The target was the cyanophage baseplate Pam3 plug gp18 domain-containing protein from Yersinia: MTQLINLESTPNQSLTIRLENSRYEIVLNTLNDDLLSISIFRNGLSLIKGVRVMPYTLLLPKHLQLNDGNFYFDTPDDEYPHYERFIDNHRFYYIPATEV

The starting binder was a 125-residue nanobody: QVQLQESGGGLVQAGGSLRLSCAASGHTLIALKTGWFRQAPGKEREFVGAISWPSGSTSYADSVKDRFTISRDNAKNTVYLEMNNLKPEDTAVYYCAAIDPYYGSKNPYKRFGYWGQGTQVTVSS

Co-folded model of the target and the binder:
């Protein structure tokens, strides 16, 4: 099932989380009000680094996703995700491979 | 690949109600966001409303706010548009659409990558 990932309302953060069969490290950096950057590592391997986050867009391109899940942000009215709203309605999700 | 099929259109009297359905089939569920659009003869296609997954958050155009409700049934892979207190100006072809989750864009029309064929709604005075 699609799983909500809890984030803090801070402009820069990192977290480690186990999802399905993998250990992910996720790094978020806020560069300005409309520019959230994300890096994602799976089992120590960098999949994406410093990518701008767009709402409702899967973060891993298909060739890096393969048989694994993916990530996206859900925001009202397609707002760019912003850290002040992470505990509110800018939500970060993991979607399992079987649902993508 | 997502295939979308609208149903439930027809003729209804002003003040009446109608419920449209958007059934999804294919590779993915009506994925992250599904919207309803409409197009009256001689006019540009306009946004009606949308619903997001899994939050269920909805948004609506001002012209239909408080009269239209969008909901979804995940078990049936179906999104609904419940239209109440219909007016002649609601007459249009109604389309459901879903975003392409691999294609990010600031252009709203490019974000919705999958479209149904449309269903006619006619509201008589």
């Amino acid at each position: 099932m699609t799983q909500l990932i809890n984030l803090e309302s801070t402009p820069n953060q990192s977290l480690t989380i186990r999802l399905e069969n993998s250990r992910y490290e996720i790094v978020l950096n806020t560069l300005n009000d409309d520019l959230l950057s994300i890096s994602i590592f799976r089992n120590g391997l960098s999949l994406i680094k410093g990518v701008r986050v767009m709402p409702y867009t899967l973060l891993l391109p298909k060739h890096l996703q393969l048989n694994d899940g993916n990530f996206y942000f859900d925001t009202p009215d397609d707002e760019y995700p912003h850290y002040e709203r992470f505990i509110d309605n800018h939500r970060f999700y993991y979607i399992p491979a079987t649902e993508v | 690949q997502v295939q979308l099929q609208e149903s439930g259109g027809g003729l209804v009297q002003a003040g009446g109600s109608l419920r449209l359905s958007c059934a999804a089939s294919g590779h993915t569920l009506i994925a992250l966001k599904t919207g309803w659009f409409r197009q009256a003869p001689g006019k540009e296609r306009e946004f009606v409303g949308a619903i997001s997954w899994p939050s269920g958050s909805t948004s609506y155009a001002d012209s239909v706010k408080d009269r239209f409700t969008i909901s979804r049934d995940n078990a049936k892979n179906t999104v609904y548009l419940e239209m109440n207190n219909l007016k002649p100006e609601d007459t249009a072809v109604y389309y459901c659409a879903a975003i392409d989750p691999y294609y990010g864009s600031k252009n709203p029309y490019k974000r919705f990558g999958y479209w149904g064929q449309g269903t006619q709604v006619t509201v008589s005075s």

Residues were numbered sequentially along each chain, not by an antibody scheme. All structures and binding outcomes were in silico predictions, not measurements.

The site on the target combined a loop running through Met54, Tyr56, Thr57 and Leu58, a strand surface bearing Tyr72, Asp74 and Tyr93, and an acidic loop with Asp77 and Asp78. In the starting binder, Lys33 of CDR1 lay against target Tyr56 and formed a salt bridge with target Asp78, while CDR2 met the strands. In CDR3, Pro101 and Tyr102 rested on target Leu58.

## Round 1: P54E

With P54E introduced, the predicted affinity for the target rose. In CDR2, Glu54 lay against target Thr2 and Tyr93, as the proline had. Elsewhere, binder Thr28 reached target Glu99, while binder Trp53 lost its backbone hydrogen bond to target Tyr72 and binder Lys106 left target Tyr80. These contacts did not clearly explain the gain. The variant became the current lead.

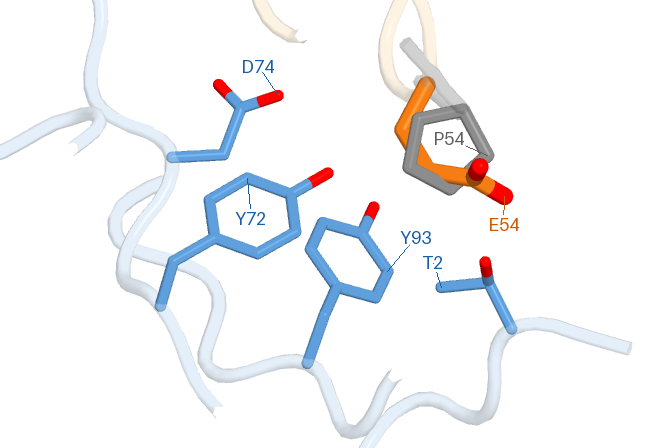
P54E beside target Thr2, Tyr72 and Tyr93, with the old side chain gray, the new one orange and target residues blue. In every panel, a dashed line is a polar contact in that particular model; only those that persist from model to model count as bonds in the text.

## Round 2: E54S+P101I

The E54S+P101I variant was predicted to bind far less strongly than the current lead. Ser54 kept target Tyr93 and hydrogen-bonded to target Tyr72, but no longer reached Thr2. In CDR3, Ile101 retained the proline's packing and backbone hydrogen bond with target Leu58. Shorter reach at 54 or lost rigidity at 101 may have been responsible.

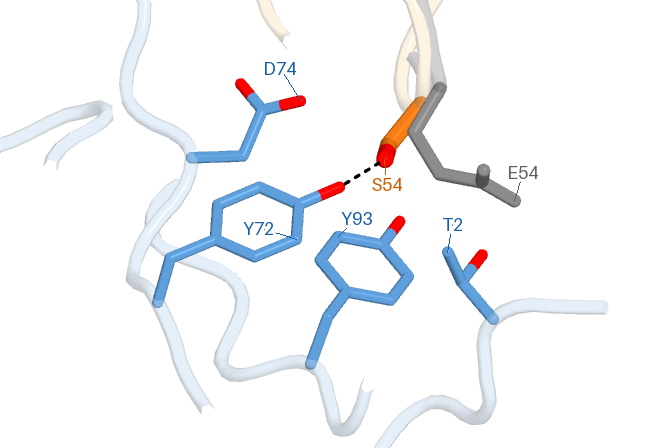
E54S with target Thr2, Tyr72, Asp74 and Tyr93.

## Round 3: Y103D+G104Y

In the Y103D+G104Y variant, modelled binding was stronger than in the current lead. Neither CDR3 position had previously held a steady contact. Now Asp103 grazed target Thr57, and the Tyr104 ring covered target Met54 and Thr57, although binder Ile99 eased off target Tyr56. Either mutation could have supplied the gain, and both were carried forward.

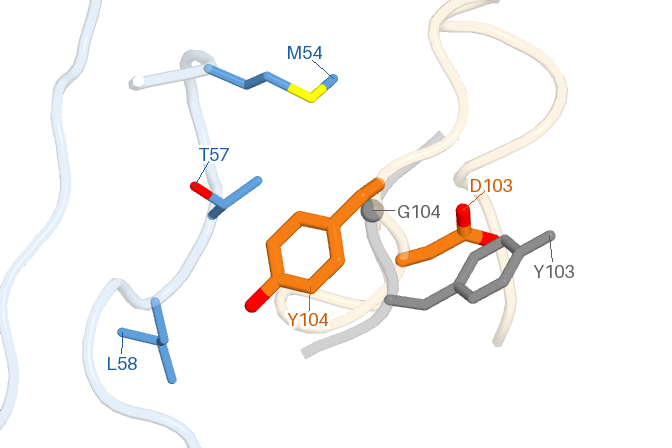
Y103D+G104Y with target Met54, Thr57 and Leu58.

## Round 4: K33S+E54D

K33S+E54D appeared to compromise predicted binding severely. The binder could not be placed reliably, so its new contacts were unknown. Serine lacked both the charge that paired Lys33 with target Asp78 and the long chain that lay on target Tyr56. That was a plausible cause, though shortening binder Glu54 may also have mattered.

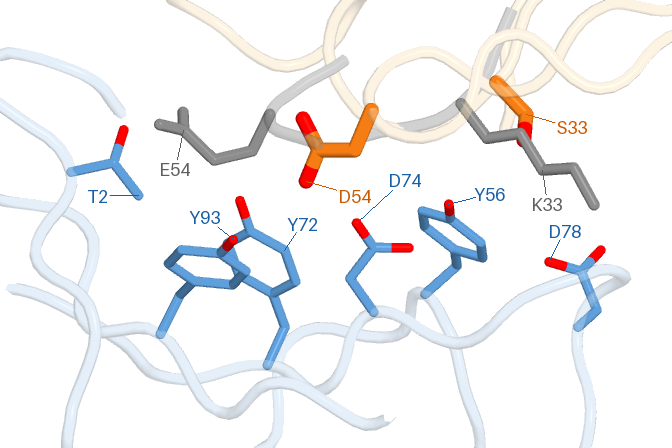
K33S+E54D with target Thr2, Tyr56, Asp78 and Tyr93.

## Round 5: S57F+P101S+Y102A

The computed effect of S57F+P101S+Y102A was reduced target engagement. In CDR2, Ser57 had only brushed target Pro76, whereas Phe57 spread over target Asp74, Thr75, Pro76, Asn89 and Arg91. Ser101 kept the backbone bond to target Leu58, but Ala102 gave up the tyrosine's contacts with target Leu58, Lys62 and Gln65. The broader CDR2 footprint apparently could not offset the CDR3 changes.

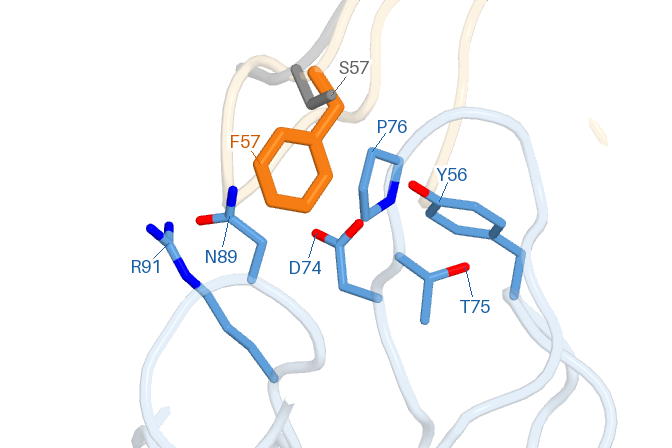
S57F with target Asp74, Thr75, Pro76, Asn89 and Arg91.

## Round 6: I99W+Y104I

I99W+Y104I took predicted binding down from the current lead. In CDR3, Trp99 pressed against target Tyr56 and hydrogen-bonded to its backbone, where isoleucine had made slight contact. Ile104 only skimmed target Met54 and Thr57, and binder Pro108 came away from target Asp78. Accommodating the bulky tryptophan may have disturbed the loop, but the two mutations were not separated.

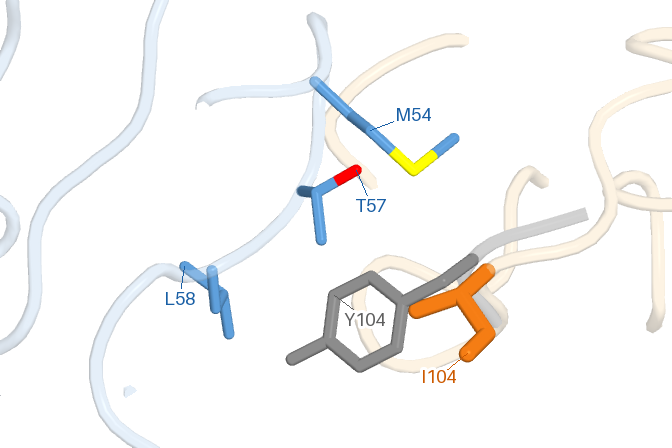
Y104I with target Met54, Thr57 and Leu58.

## Round 7: E54F+Y102M

With E54F+Y102M introduced, predicted affinity fell. Phe54 added target Tyr72 to the glutamate's contacts. Met102 stayed on target Leu58 but lost Lys62 and the hydrogen bond to Gln65. A flexible chain may have filled that spot less well than a flat ring, though a cost from Phe54 could not be excluded.

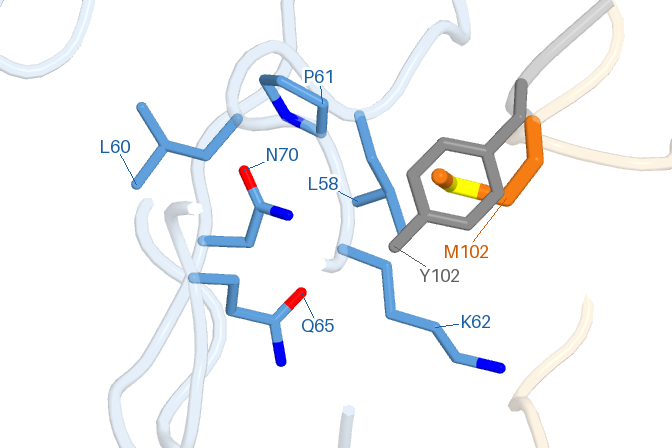
Y102M with target Leu58, Lys62 and Gln65.

## Round 8: S59N+S105W

The S59N+S105W variant was predicted to bind less strongly than the current lead. Asn59 in CDR2 grazed target Asp77, as serine had. In CDR3, Ser105 had lightly touched target Met54, while Trp105 found no stable partner for its large ring. These marginal contacts offered little explanation for the loss.

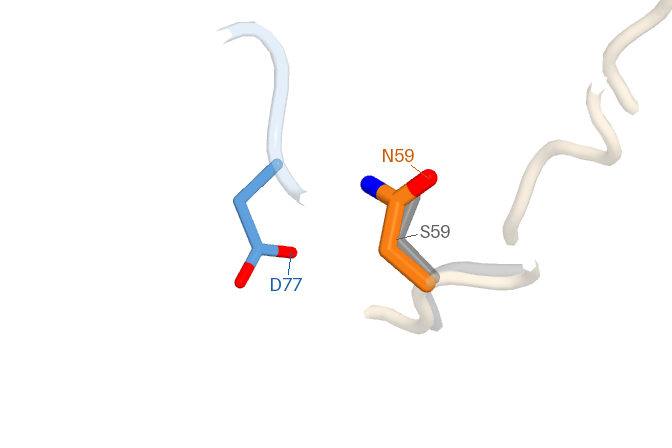
S59N with target Asp77.

## Round 9: L29G+W53R

In the L29G+W53R variant, modelled binding was stronger than in the current lead. Leu29 in CDR1 had rested on target Leu58 and Val100, whereas Gly29 only brushed target Ile95 and Glu99. Position 53 in CDR2 held no steady contact before or after. Glycine may have let CDR1 settle differently, or arginine may have suited the acidic site, but the contacts established neither. Both mutations were kept.

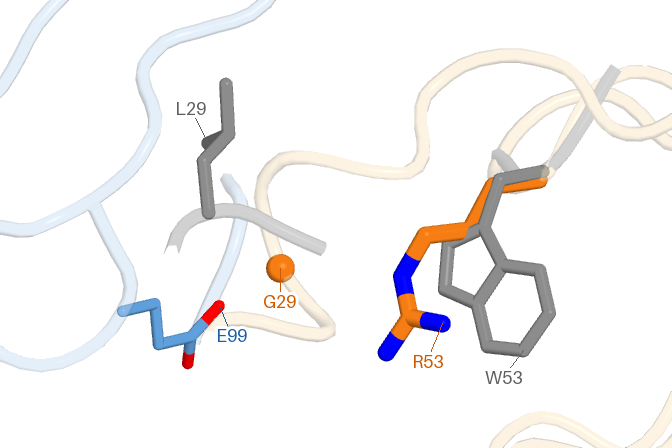
L29G+W53R near target Glu99, with the old binder laid onto the new pose.

## Round 10: R53W+I99V

R53W+I99V appeared neutral for predicted binding, and the current lead stayed. Restored Trp53 had no lasting contact, and Val99 skimmed target Tyr56 as isoleucine had. Tolerance of the reversion hinted that Gly29 mattered more than Arg53 in round 9, although I99V clouded the comparison.

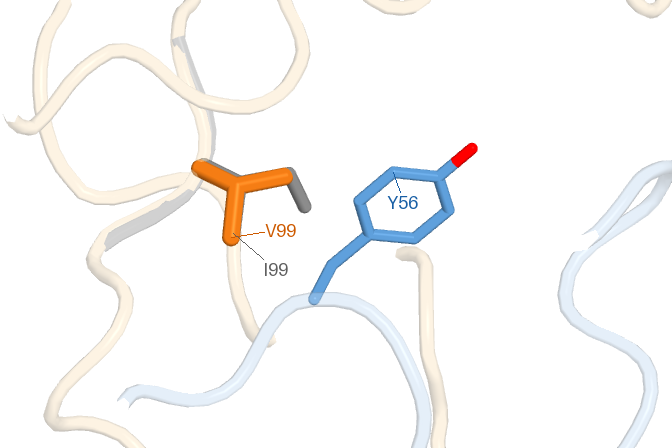
I99V with target Tyr56.

## Round 11: E54Q+R111S

With E54Q+R111S, computed target engagement was comparable to the current lead. Gln54 kept target Thr2 and Tyr93, suggesting that a negative charge was not required there. In CDR3, Ser111 lost the arginine's contact with target Met54 and its hydrogen bonds to the backbone of target Pro55 and Tyr56, at no evident net cost. Neither mutation was adopted.

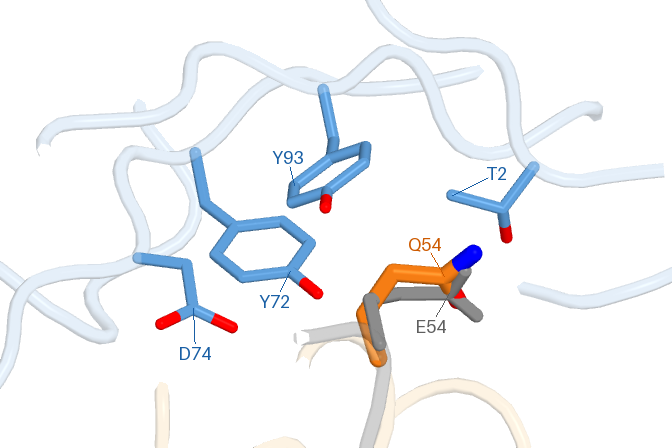
E54Q with target Thr2, Tyr72 and Tyr93.

## Round 12: L32G+Y102V+Y104E

L32G+Y102V+Y104E sent predicted binding far below the current lead, and no dependable complex emerged. Leu32 in CDR1 had nestled among target Tyr56, Leu58 and Tyr72. Binder Tyr102 had also covered target Leu58, and binder Tyr104 had lain on target Thr57. Removing so much nonpolar surface at once probably undermined the interface.

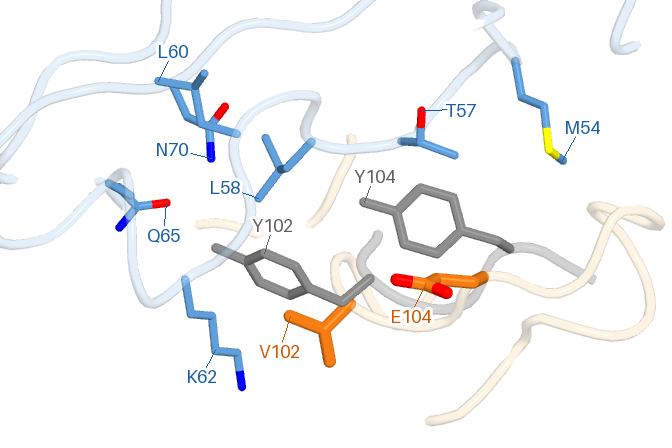
Y102V+Y104E near target Thr57, Leu58 and Lys62, with the variant laid onto the earlier design's pose.

## Round 13: I99K+Y102N

With I99K+Y102N introduced, predicted affinity fell sharply. Lys99 lay along target Tyr56, but the small, polar Asn102 scarcely reached target Leu58 and Lys62. The binder shifted, losing hydrogen bonds from Ser55 to target Asp74 and from Arg111 to target Pro55. This fitted an anchoring role for the ring at 102, without clearing Lys99.

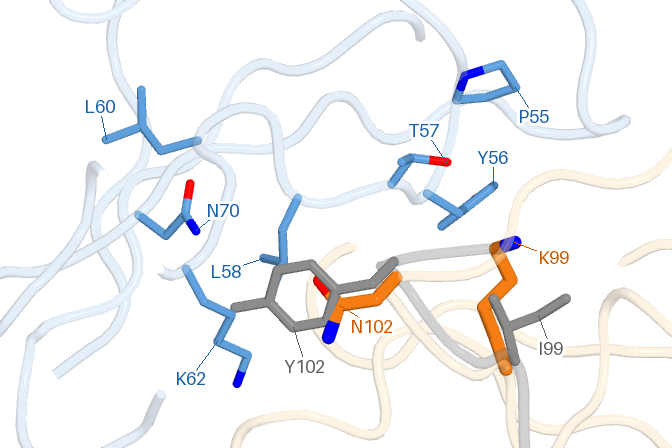
I99K+Y102N with target Tyr56, Leu58 and Lys62.

## Round 14: Y104S+K106E+F112Y

The Y104S+K106E+F112Y variant was predicted to bind more strongly than the current lead. Ser104 traded the ring's contact with target Thr57 for a light touch on Met54. Glu106, like the lysine, grazed target Met54 and Tyr80, and position 112 still had no steady partner. The contacts did not explain the gain, but Tyr104 was evidently dispensable here. All three CDR3 mutations were carried forward.

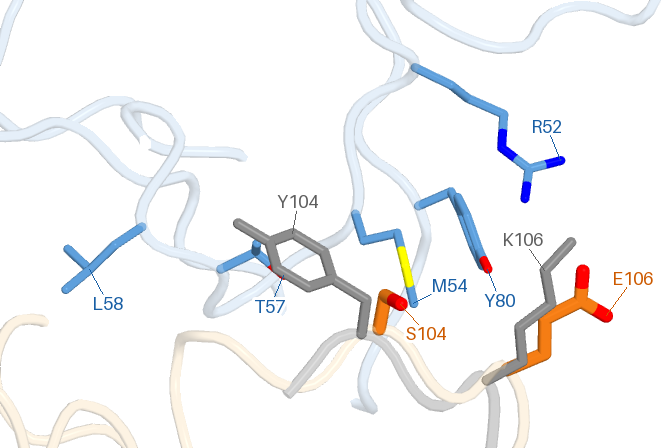
Y104S+K106E with target Arg52, Met54, Thr57 and Tyr80.

## Round 15: K33R+S104D

In the K33R+S104D variant, modelled binding was about as strong as in the current lead, which was retained. Arg33 preserved both the contact with target Tyr56 and the salt bridge to target Asp78, consistent with either long, positive side chain serving there. Asp104, like serine, stayed at the fringe of target Met54.

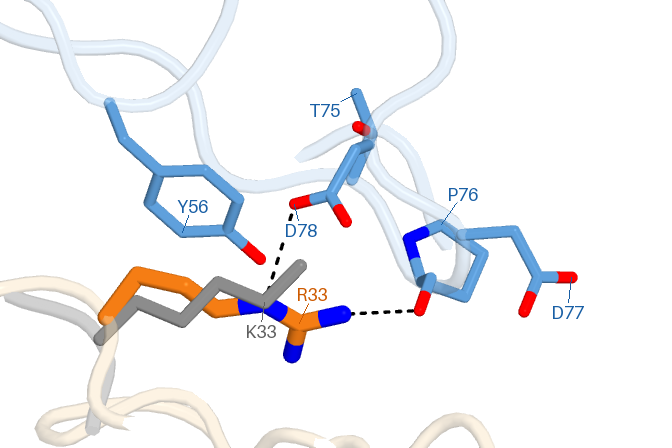
K33R with target Tyr56, Asp77 and Asp78.

## Round 16: Y102F

Y102F appeared neutral for predicted binding and was not adopted. Phe102 sat against target Leu58 and Lys62 just as tyrosine did, and the earlier hydrogen bond to target Gln65 was already absent from the current lead. This single mutation indicated that the hydroxyl added little to the ring's packing.

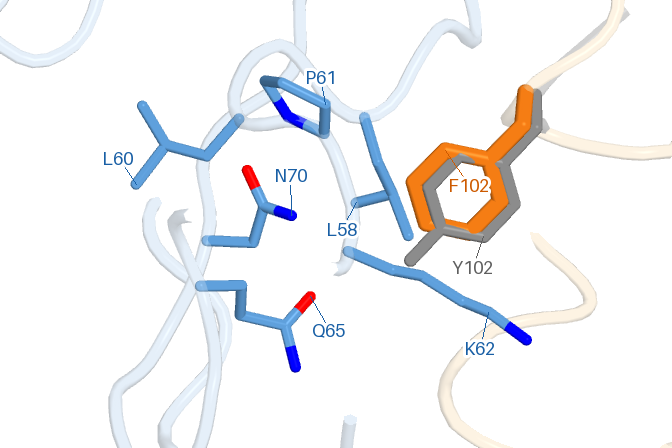
Y102F with target Leu58, Lys62 and Gln65.

## Round 17: P101I+D103E

The computed effect of P101I+D103E was greatly reduced engagement. Ile101 kept the backbone bond and packing with target Leu58, and Glu103 grazed target Thr57 as aspartate had. However, binder Leu32 moved from target Tyr56 and Leu58 to Ile95, and binder Ser55 lost its backbone bond to target Asp74. Together with round 2, this suggested that the rigid proline helped seat the binder, though P101I was never tried alone.

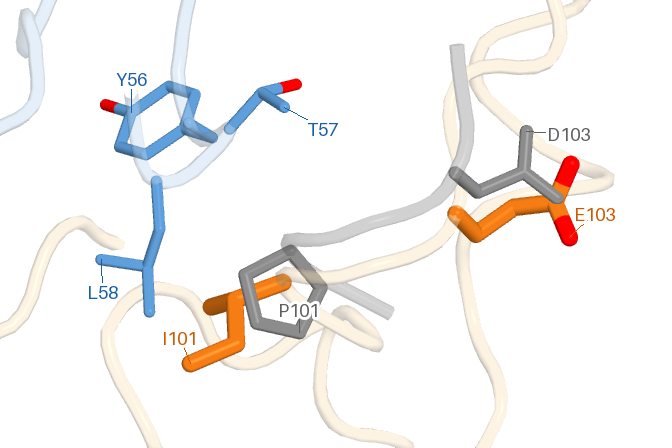
P101I+D103E with target Tyr56, Thr57 and Leu58.

## Round 18: P101R+Y102M+S104N

P101R+Y102M+S104N brought predicted binding down steeply. Arg101 held target Leu58 and also reached Val100, Met102 lost target Lys62, and Asn104 remained peripheral. Binder Leu32 again left target Leu58, and the backbone bond from binder Ser55 to target Asp74 again broke. New contacts elsewhere seemingly could not replace the proline and its aromatic neighbor.

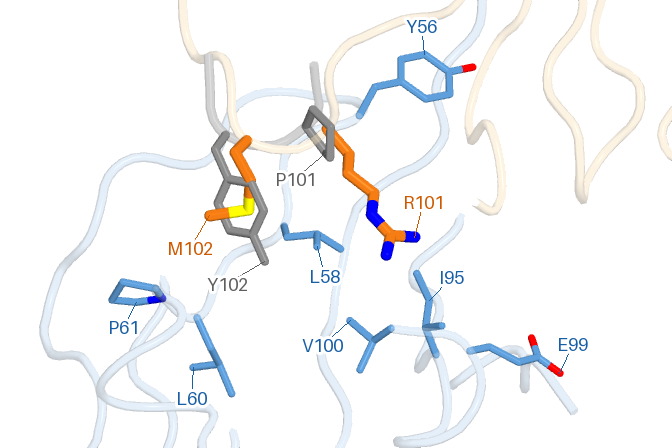
P101R+Y102M with target Tyr56, Leu58 and Val100.

## Round 19: K33G+Y102Q

With K33G+Y102Q introduced, predicted affinity dropped sharply, and the binder had no reliable placement. Gly33 offered no side chain for target Tyr56 or Asp78, and Gln102 no ring for target Leu58 and Lys62. Either loss, or both, could have caused the drop.

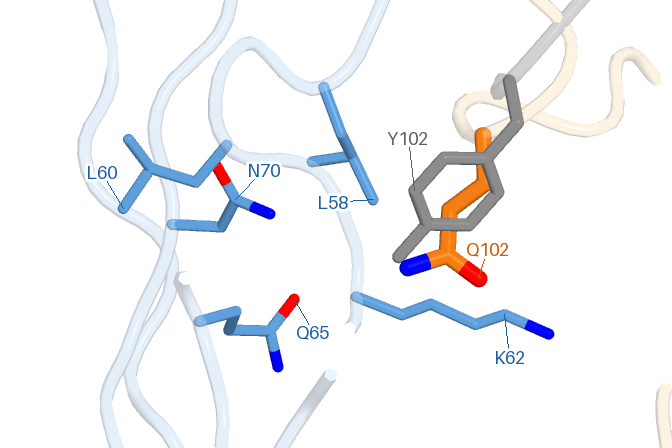
Y102Q with target Leu58, Lys62 and Gln65.

## The resulting design

The best design came from round 14: QVQLQESGGGLVQAGGSLRLSCAASGHTGIALKTGWFRQAPGKEREFVGAISRESGSTSYADSVKDRFTISRDNAKNTVYLEMNNLKPEDTAVYYCAAIDPYDSSENPYKRYGYWGQGTQVTVSS

It differed from the start by L29G+W53R+P54E+Y103D+G104S+K106E+F112Y. It was predicted to bind far better than the starting nanobody, with a confidently modelled interface.

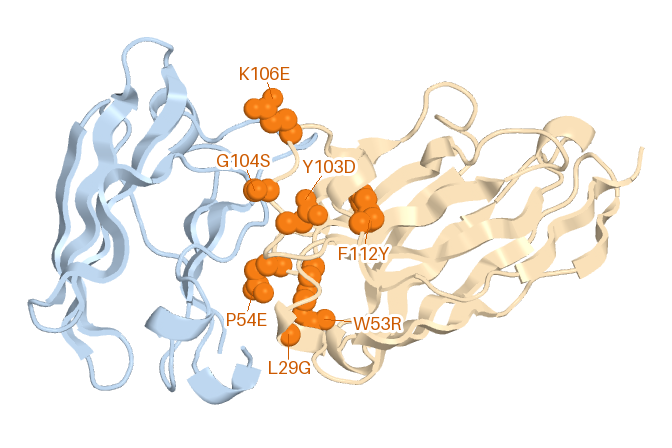
The final complex, with the target pale blue, the binder pale orange and side chains differing from the start as orange spheres.

## What the predictions favored

The predictions favored a binder gathered around target Tyr56 and Leu58. In CDR1, that meant nonpolar Leu32 against both, and lysine or arginine at 33 to span target Tyr56 and Asp78. In CDR3, it meant proline at 101, bonded backbone to backbone with target Leu58, and tyrosine or phenylalanine at 102 against target Leu58 and Lys62.

In CDR2, the small hydroxyl-bearing Ser52 and Ser55 hydrogen-bonded to target Asp74, though neither was varied. At binder position 54, facing target Thr2 and Tyr93, glutamate was favored over proline, and glutamine appeared acceptable. Binder positions 53, 104 and 111 seemed more permissive.

The changes to avoid were shrinking binder residue 32 or 33, replacing Pro101 and removing the ring at 102. Every such variant lost predicted binding, although each carried other mutations too. Extra contacts from larger side chains at binder positions 54, 57 or 99 did not rescue the variants that bore them.